Side-chain choices in a minibinder against TonB

A tryptophan is the only aromatic residue of this binding site, set among aliphatic side chains, an aspartate and several arginines. The target is the energy transducer TonB from Micrococcaceae, and the binder is a helical minibinder of 86 residues. Nothing here was measured: structures and binding effects alike are computational predictions.

Target sequence: MTALATRPRTASARRTADTLLHGPAHSPAVLPRGEEIARRARTEQGREELRRVRSLAAVIAVACVEVETGRRALRDLSAWLSPEVLDKLTRRMELLGAVAPAGPGRRPAPAVPPRAPASAPRPVGARVCEVAPGRVEASATVLWEGRARAFALRLERRLSRWKVTSVEIG

Starting binder sequence: MSEEEVKEALKEYIEKLREAKEKKDYEKMAPILNDLFFFIFLAEIPSELRFNLKMEIAKILDTPEKEEWGKRLEKLEKMLMDYINS

In silico complex, binder last:
């Protein structure tokens, strides 16, 4: 049990809201009780599913930063990415590698020691909104070495699992 | 998470999947498999095993014929038990 599932004991306010939404005049004899119970169960499953999608969005954002910093292989994400997103991230990572220069006509400059990373990237926050059945818009923020990186994701349910079908990195 | 803690968590997933399979409760199987998929992504297990398990879980979740999930779960369970007993 968590405070997230809190149920206030102010029965009067809850009873009034329940009456307006589910009043006896709207519980018609034409709707079997089994259908109403199943509908409520799907709604609770829907809330659980959104929490999983929020967790997935946060983890994918962190993993993207881990890929950029060399801590994770991009292929580790592939099962959760659409082909289009995988292509986009592949090109982004190649471009980032291409801008890590060796200097014109000189040896690569290992003389500047690489700064040791102080910590792994951390999620700061994530939000999700189901904008259509099986389509979620998500935002996530990842902190790494004092820098915040924002991610906007679209996730879509494909059969029985979720995939990232759009990503924008701010 | 230690290797022993990972193996214990995997045993719990197997038990939940077996129970859902016995009841043919596909509405419960899907969230259990998605949680396992997420757990495998984060777990410290050999990377080749992680990849193979991830792909096998995805194959199950990508199967529209829910009746075939029980059969496909047998392969996943064997892979997990082989690791647990290693």
């Amino acid at each position: 049990m968590t405070a997230l599932a809190t149920r206030p004991r102010t029965a009067s306010a809850r009873r009034t809201a329940d009456t307006l939404l589910h009043g006896p005049a709207h519980s018609p004899a034409v709707l079997p009780r089994g259908e109403e119970i199943a509908r409520r169960a799907r709604t609770e499953q829907g809330r659980e599913e959104l929490r999983r999608v929020r967790s997935l969005a946060a983890v994918i954002a962190v993993a993207c930063v881990e890929v950029e910093t060399g801590r994770r292989a991009l292929r580790d994400l592939s099962a959760w990415l659409s082909p289009e997103v995988l292509d986009k991230l592949t090109r982004r990572m190649e471009l980032l590698g291409a801008v890590a220069p060796a200097g014109p006509g000189r040896r690569p400059a290992p003389a500047v020691p690489p700064r040791a990373p102080a910590s792994a990237p951390r999620p700061v926050g994530a939000r999700v909104c189901e904008v259509a059945p099986g389509r979620v818009e998500a935002s996530a923020t990842v902190l790494w070495e004092g820098r915040a990186r924002a991610f906007a994701l679209r996730l879509e349910r494909r059969l029985s699992r979720w995939k990232v079908t759009s990503v924008e990195i701010g | 998470m230690s290797e022993e803690e990972v193996k214990e968590a995997l045993k719990e997933y197997i038990e939940k999947l077996r129970e859902a399979k016995e009841k043919k409760d596909y509405e419960k199987m899907a969230p259990i498999l998605n949680d396992l998929f997420f757990f495998i992504f984060l777990a410290e297990i050999p990377s080749e095993l992680r990849f193979n398990l991830k792909m096998e879980i995805a194959k199950i979740l990508d199967t529209p014929e829910k009746e075939e999930w029980g059969k496909r779960l047998e392969k996943l369970e064997k892979m997990l038990m082989d690791y647990i007993n290693s």

In the starting model, the binder met the target mainly through its second and third helices. Each trial made one substitution in the incumbent, the best design up to that point, and was judged against it.

Trial 1. Against the incumbent, F37→W was predicted to lose on binding by a wide margin. F37, on binder helix 2, had rested against target A79 and W80, whereas the tryptophan variant could not be placed on the target with confidence. The larger ring may have been too bulky beside W80, though without a reliable pose that was only an inference.

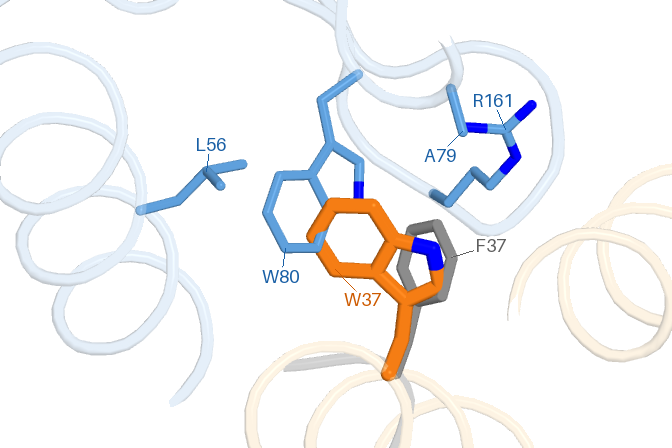
F37→W with target L56, A79, W80 and R161; in the close-ups, the old side chain is gray, the new one orange and target residues blue. These views use one predicted model apiece and draw its polar contacts as dashes; some don't hold up in repeat predictions, and the text doesn't count them.

Trial 2. With W69→H, the complex was predicted to form far less readily. W69, on binder helix 4, had lain against S160 in a target loop, and no dependable complex emerged with histidine. A smaller, more polar ring probably could not supply the same broad packing surface.

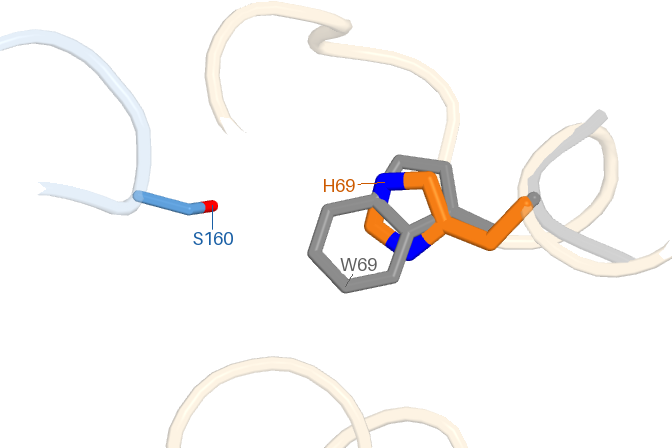
Binder W69→H, shown with target S160.

Trial 3. Computed for D62→N was much weaker binding. D62, on binder helix 3, had formed a salt bridge with target R161, and the variant had no trustworthy pose. Asparagine keeps nearly the shape of aspartate but is neutral, which suggested that the charge itself mattered.

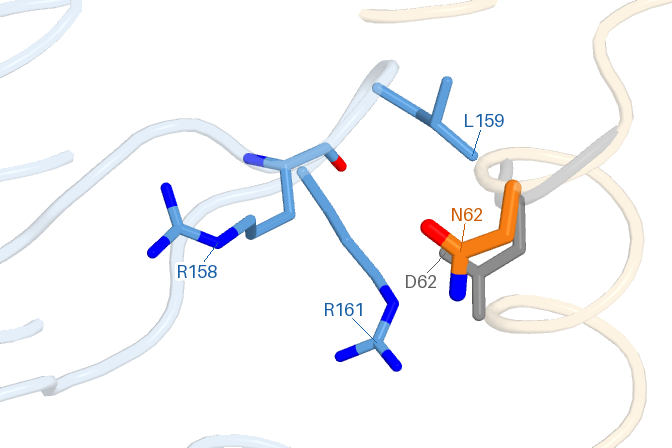
Binder D62→N, shown with target R158, L159 and R161.

Trial 4. The F37→M variant looked, in the model, like a better binder than the incumbent. Phenylalanine had touched target A79 and W80, while methionine touched only W80. Elsewhere, binder F38 gained contact with W80, and binder L61 lost its backbone hydrogen bond to target S160. Taken with the tryptophan result, this suggested that a slim, flexible hydrophobic chain fitted beside W80 more comfortably than a rigid ring. M37 was carried forward.

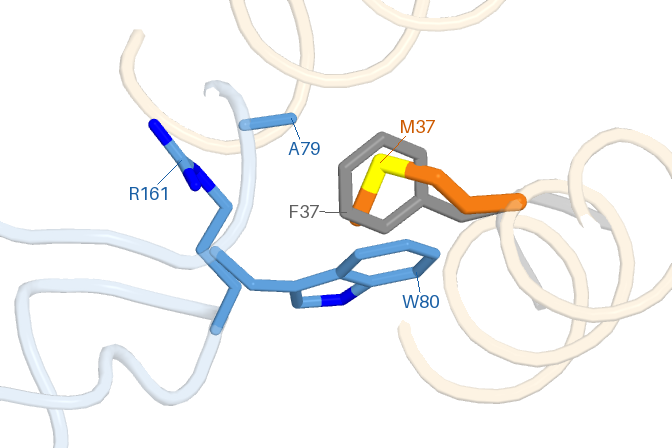
Binder F37→M, shown with target A79, W80 and R161.

Trial 5. With M1→E, the binder was expected to bind far less tightly. M1, at the binder's amino terminus, had made no persistent contact with the target, yet the glutamate variant could not be positioned reliably. The contacts did not explain this result, and methionine stayed.

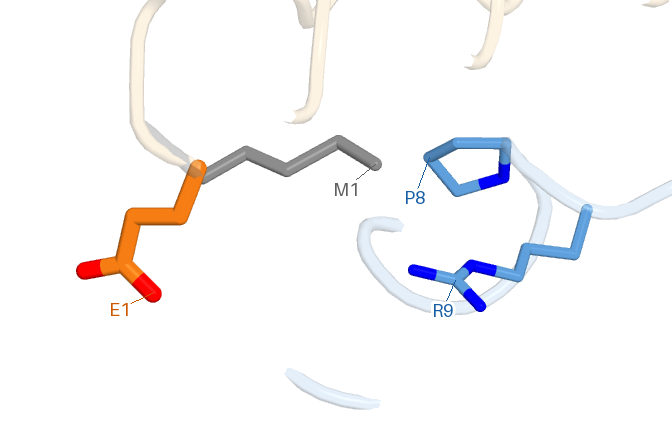
Binder M1→E, shown with target P8 and R9.

Trial 6. Set against the incumbent, F39→H lost heavily on predicted binding. F39 sat on binder helix 2 with no lasting target contact, and the variant yielded no convincing complex. The phenylalanine may have supported the binder's own fold, but the interface contacts offered no explanation.

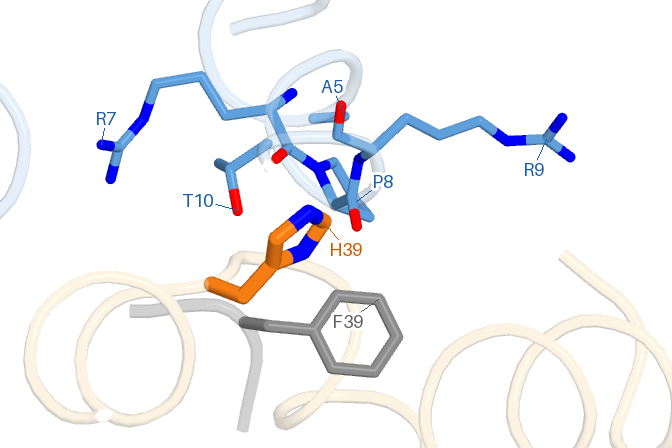
Binder F39→H, shown with target A5, R7, P8, R9 and T10.

Trial 7. After W69→Q, the complex was expected to form much less readily. Binder W69 had been in contact with target S160, and glutamine left the binding arrangement uncertain. Two smaller, more polar replacements had now fared alike, which pointed to a need for the size or hydrophobicity of the indole, even opposite a serine.

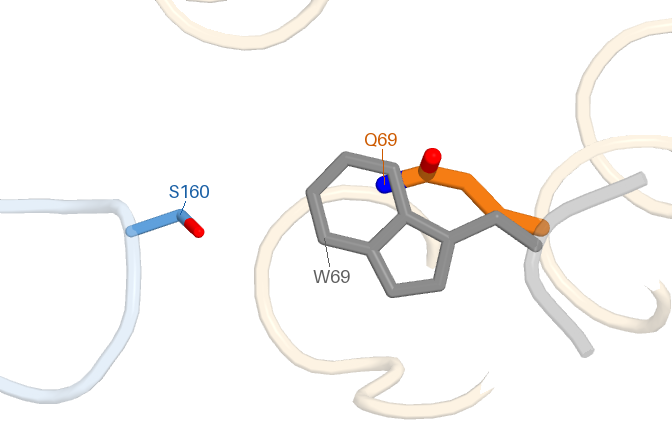
Binder W69→Q, shown with target S160.

Trial 8. The calculation for E48→A gave tighter binding to the target. Neither glutamate nor alanine at this position on binder helix 3 made a sustained target contact, so direct interactions did not account for the gain. Alanine favors helices and may have steadied this one. A48 joined M37 in the incumbent.

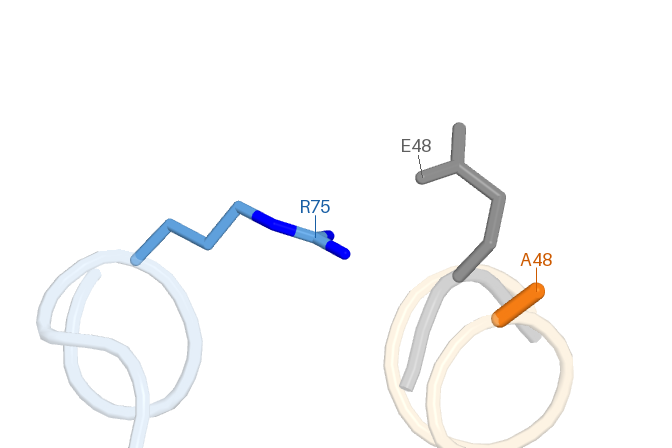
Binder E48→A, shown with target R75.

Trial 9. The A58→L variant looked like a far worse binder than the incumbent in the prediction. A58, on binder helix 3, had only grazed target R161, and with leucine no credible pose was found. A light contact need not mean there is room to fill, and the branched side chain probably crowded the interface.

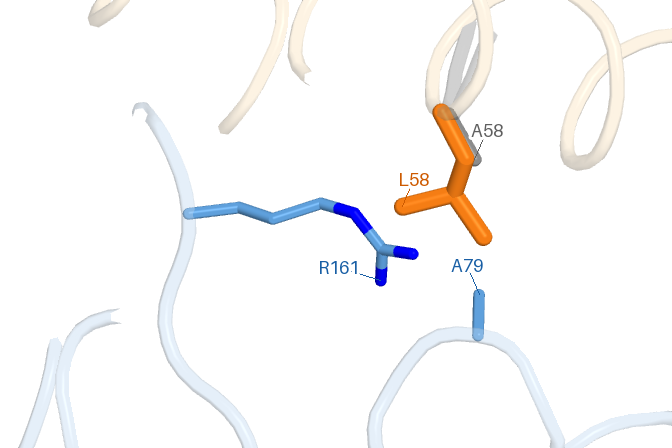
Binder A58→L, shown with target A79 and R161.

Trial 10. With R50→E, the binder was expected to hold the target much less tightly. In the incumbent, R50 on binder helix 3 had formed a salt bridge with target D76 while lying near the similarly charged target R72. The variant gave no reliable complex. Reversing the charge presumably turned attraction to D76 into repulsion, outweighing any benefit near R72.

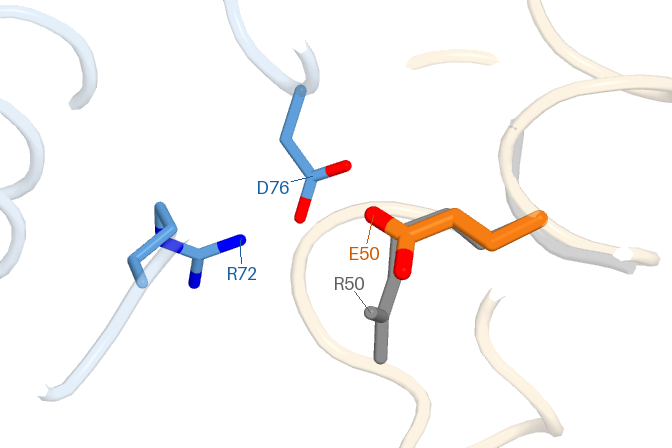
Binder R50→E, shown with target R72 and D76.

Trial 11. Compared with the incumbent, F41→M was predicted to lose badly on binding. F41, on binder helix 2, had nestled among target V59, A63, R72, D76, L77 and W80, and the methionine variant could not be seated confidently. This cluster seemed to need the breadth and rigidity of a ring. The exchange that had helped at position 37 did not transfer to a position one helical turn away.

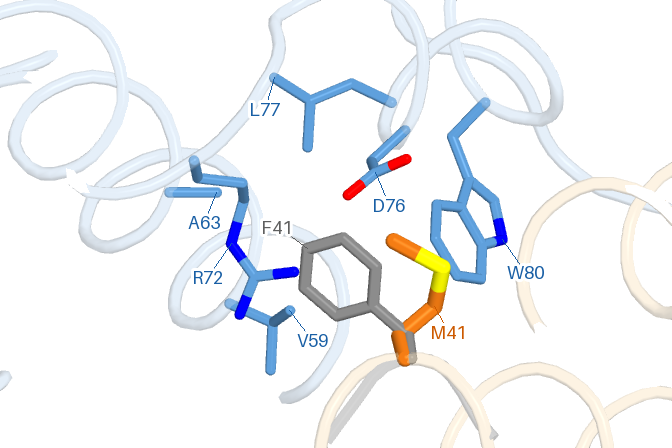
Binder F41→M, shown with target V59, A63, R72, D76, L77 and W80.

Trial 12. Once the binder underwent A58→Q, its complex was predicted to form less readily. Where alanine had just brushed target R161, glutamine pressed against both A79 and R161, and binder R50 was no longer close to the positive charge of target R72. Those seemingly helpful changes did not explain the loss. The penalty was milder than with leucine, perhaps because glutamine adapted more easily to a cramped space, but alanine remained.

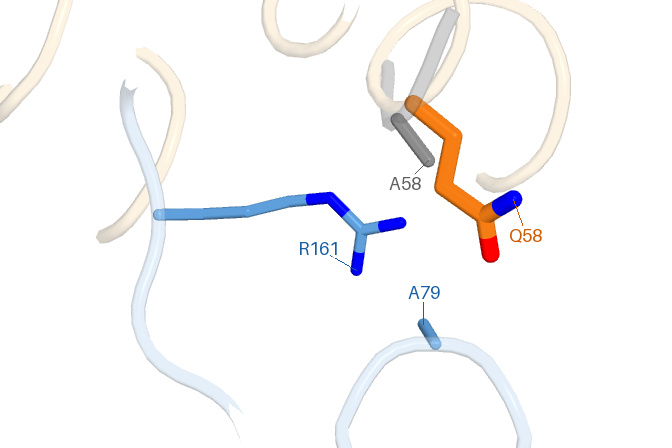
Binder A58→Q, shown with target A79 and R161.

Trial 13. Computed binding for D35→Q was far weaker. D35, on binder helix 2, had paired with target R52 in a salt bridge, and the variant lacked a dependable pose. As at position 62, a neutral amide apparently could not stand in for a carboxylate facing arginine, although here the added length may also have counted.

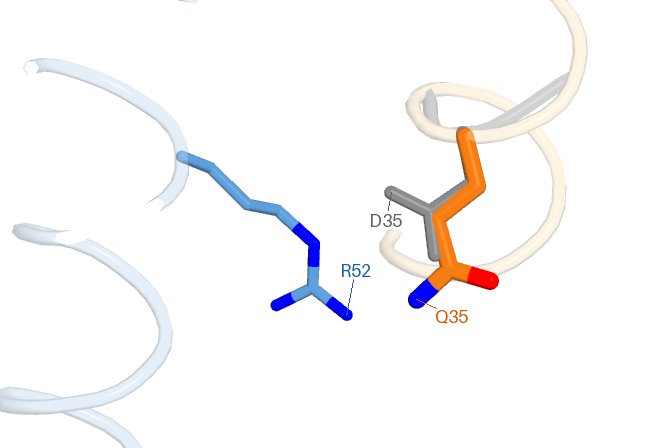
Binder D35→Q, shown with target R52.

Trial 14. As modelled, the F38→I variant looked like a far better binder than the incumbent. F38, on binder helix 2, had spread across target S55, L56, V59 and W80, whereas isoleucine met only L56. Meanwhile binder K54 gained a salt bridge with target D76 and packing against D76 and W80. Removing the ring may have let the neighboring helix settle more snugly, so that less contact at one position bought a better overall fit. I38 was carried forward.

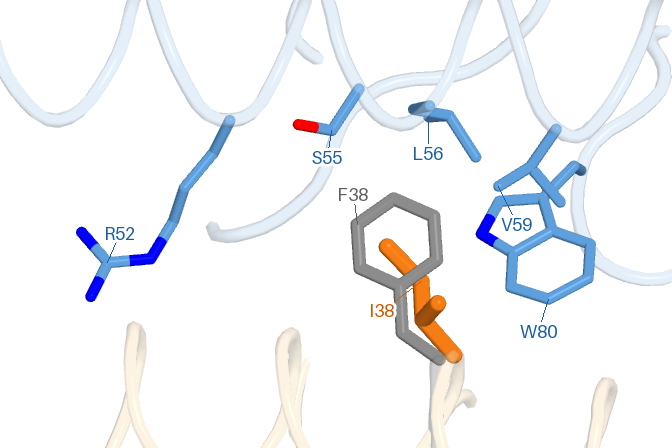
Binder F38→I, shown with target R52, S55, L56, V59 and W80.

Trial 15. With I38→V, the binder was expected to bind about as tightly. Isoleucine had sat against target L56, while valine only skimmed L56, V59 and W80, and binder P64 lost its contact with target L159. Both side chains are compact, hydrophobic and branched at the beta carbon, which may have mattered more than their exact reach. With no clear gain, the incumbent kept I38.

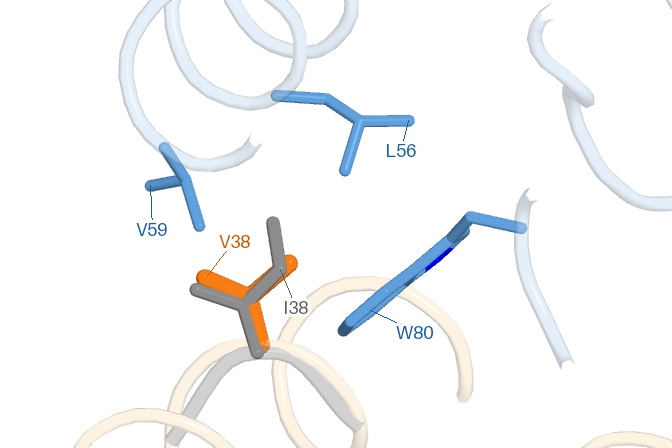
Binder I38→V, shown with target L56, V59 and W80.

The best design overall was the one from trial 14, combining F37→M, E48→A and F38→I. It was predicted to bind far better than the start, and its interface was modelled with confidence. In that final model, binder M37 touched target A79 as well as W80, and the backbone hydrogen bond between binder L61 and target S160 was present again.

Final binder sequence: MSEEEVKEALKEYIEKLREAKEKKDYEKMAPILNDLMIFIFLAEIPSALRFNLKMEIAKILDTPEKEEWGKRLEKLEKMLMDYINS

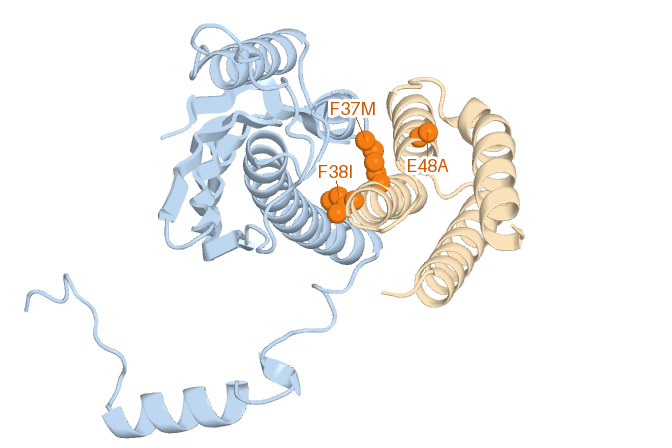
The whole final complex, with the target pale blue, the binder pale orange and side chains that differ from the start as orange spheres.

For this target, the predictions favored a carefully sized hydrophobic face on binder helix 2: an aromatic F41 in the cluster around target V59, L77 and W80, a flexible M37 beside W80, and a compact isoleucine or valine at 38 near L56. Around that face they favored complementary charges, with binder D35 and D62 opposite target R52 and R161, and binder R50 opposite target D76. Binder K54 also paired with D76, though it was never varied. Near the target loop carrying S160, they preferred a large tryptophan at binder position 69 and a small alanine at 58.

Away from direct contact, the predictions favored binder A48, M1 and F39, for reasons the interface did not reveal. At the interface, they argued against aromatic rings at 37 and 38, extra bulk at 58, replacing the ring at 41 with methionine, smaller polar residues at 69, and neutralizing or reversing the paired charges.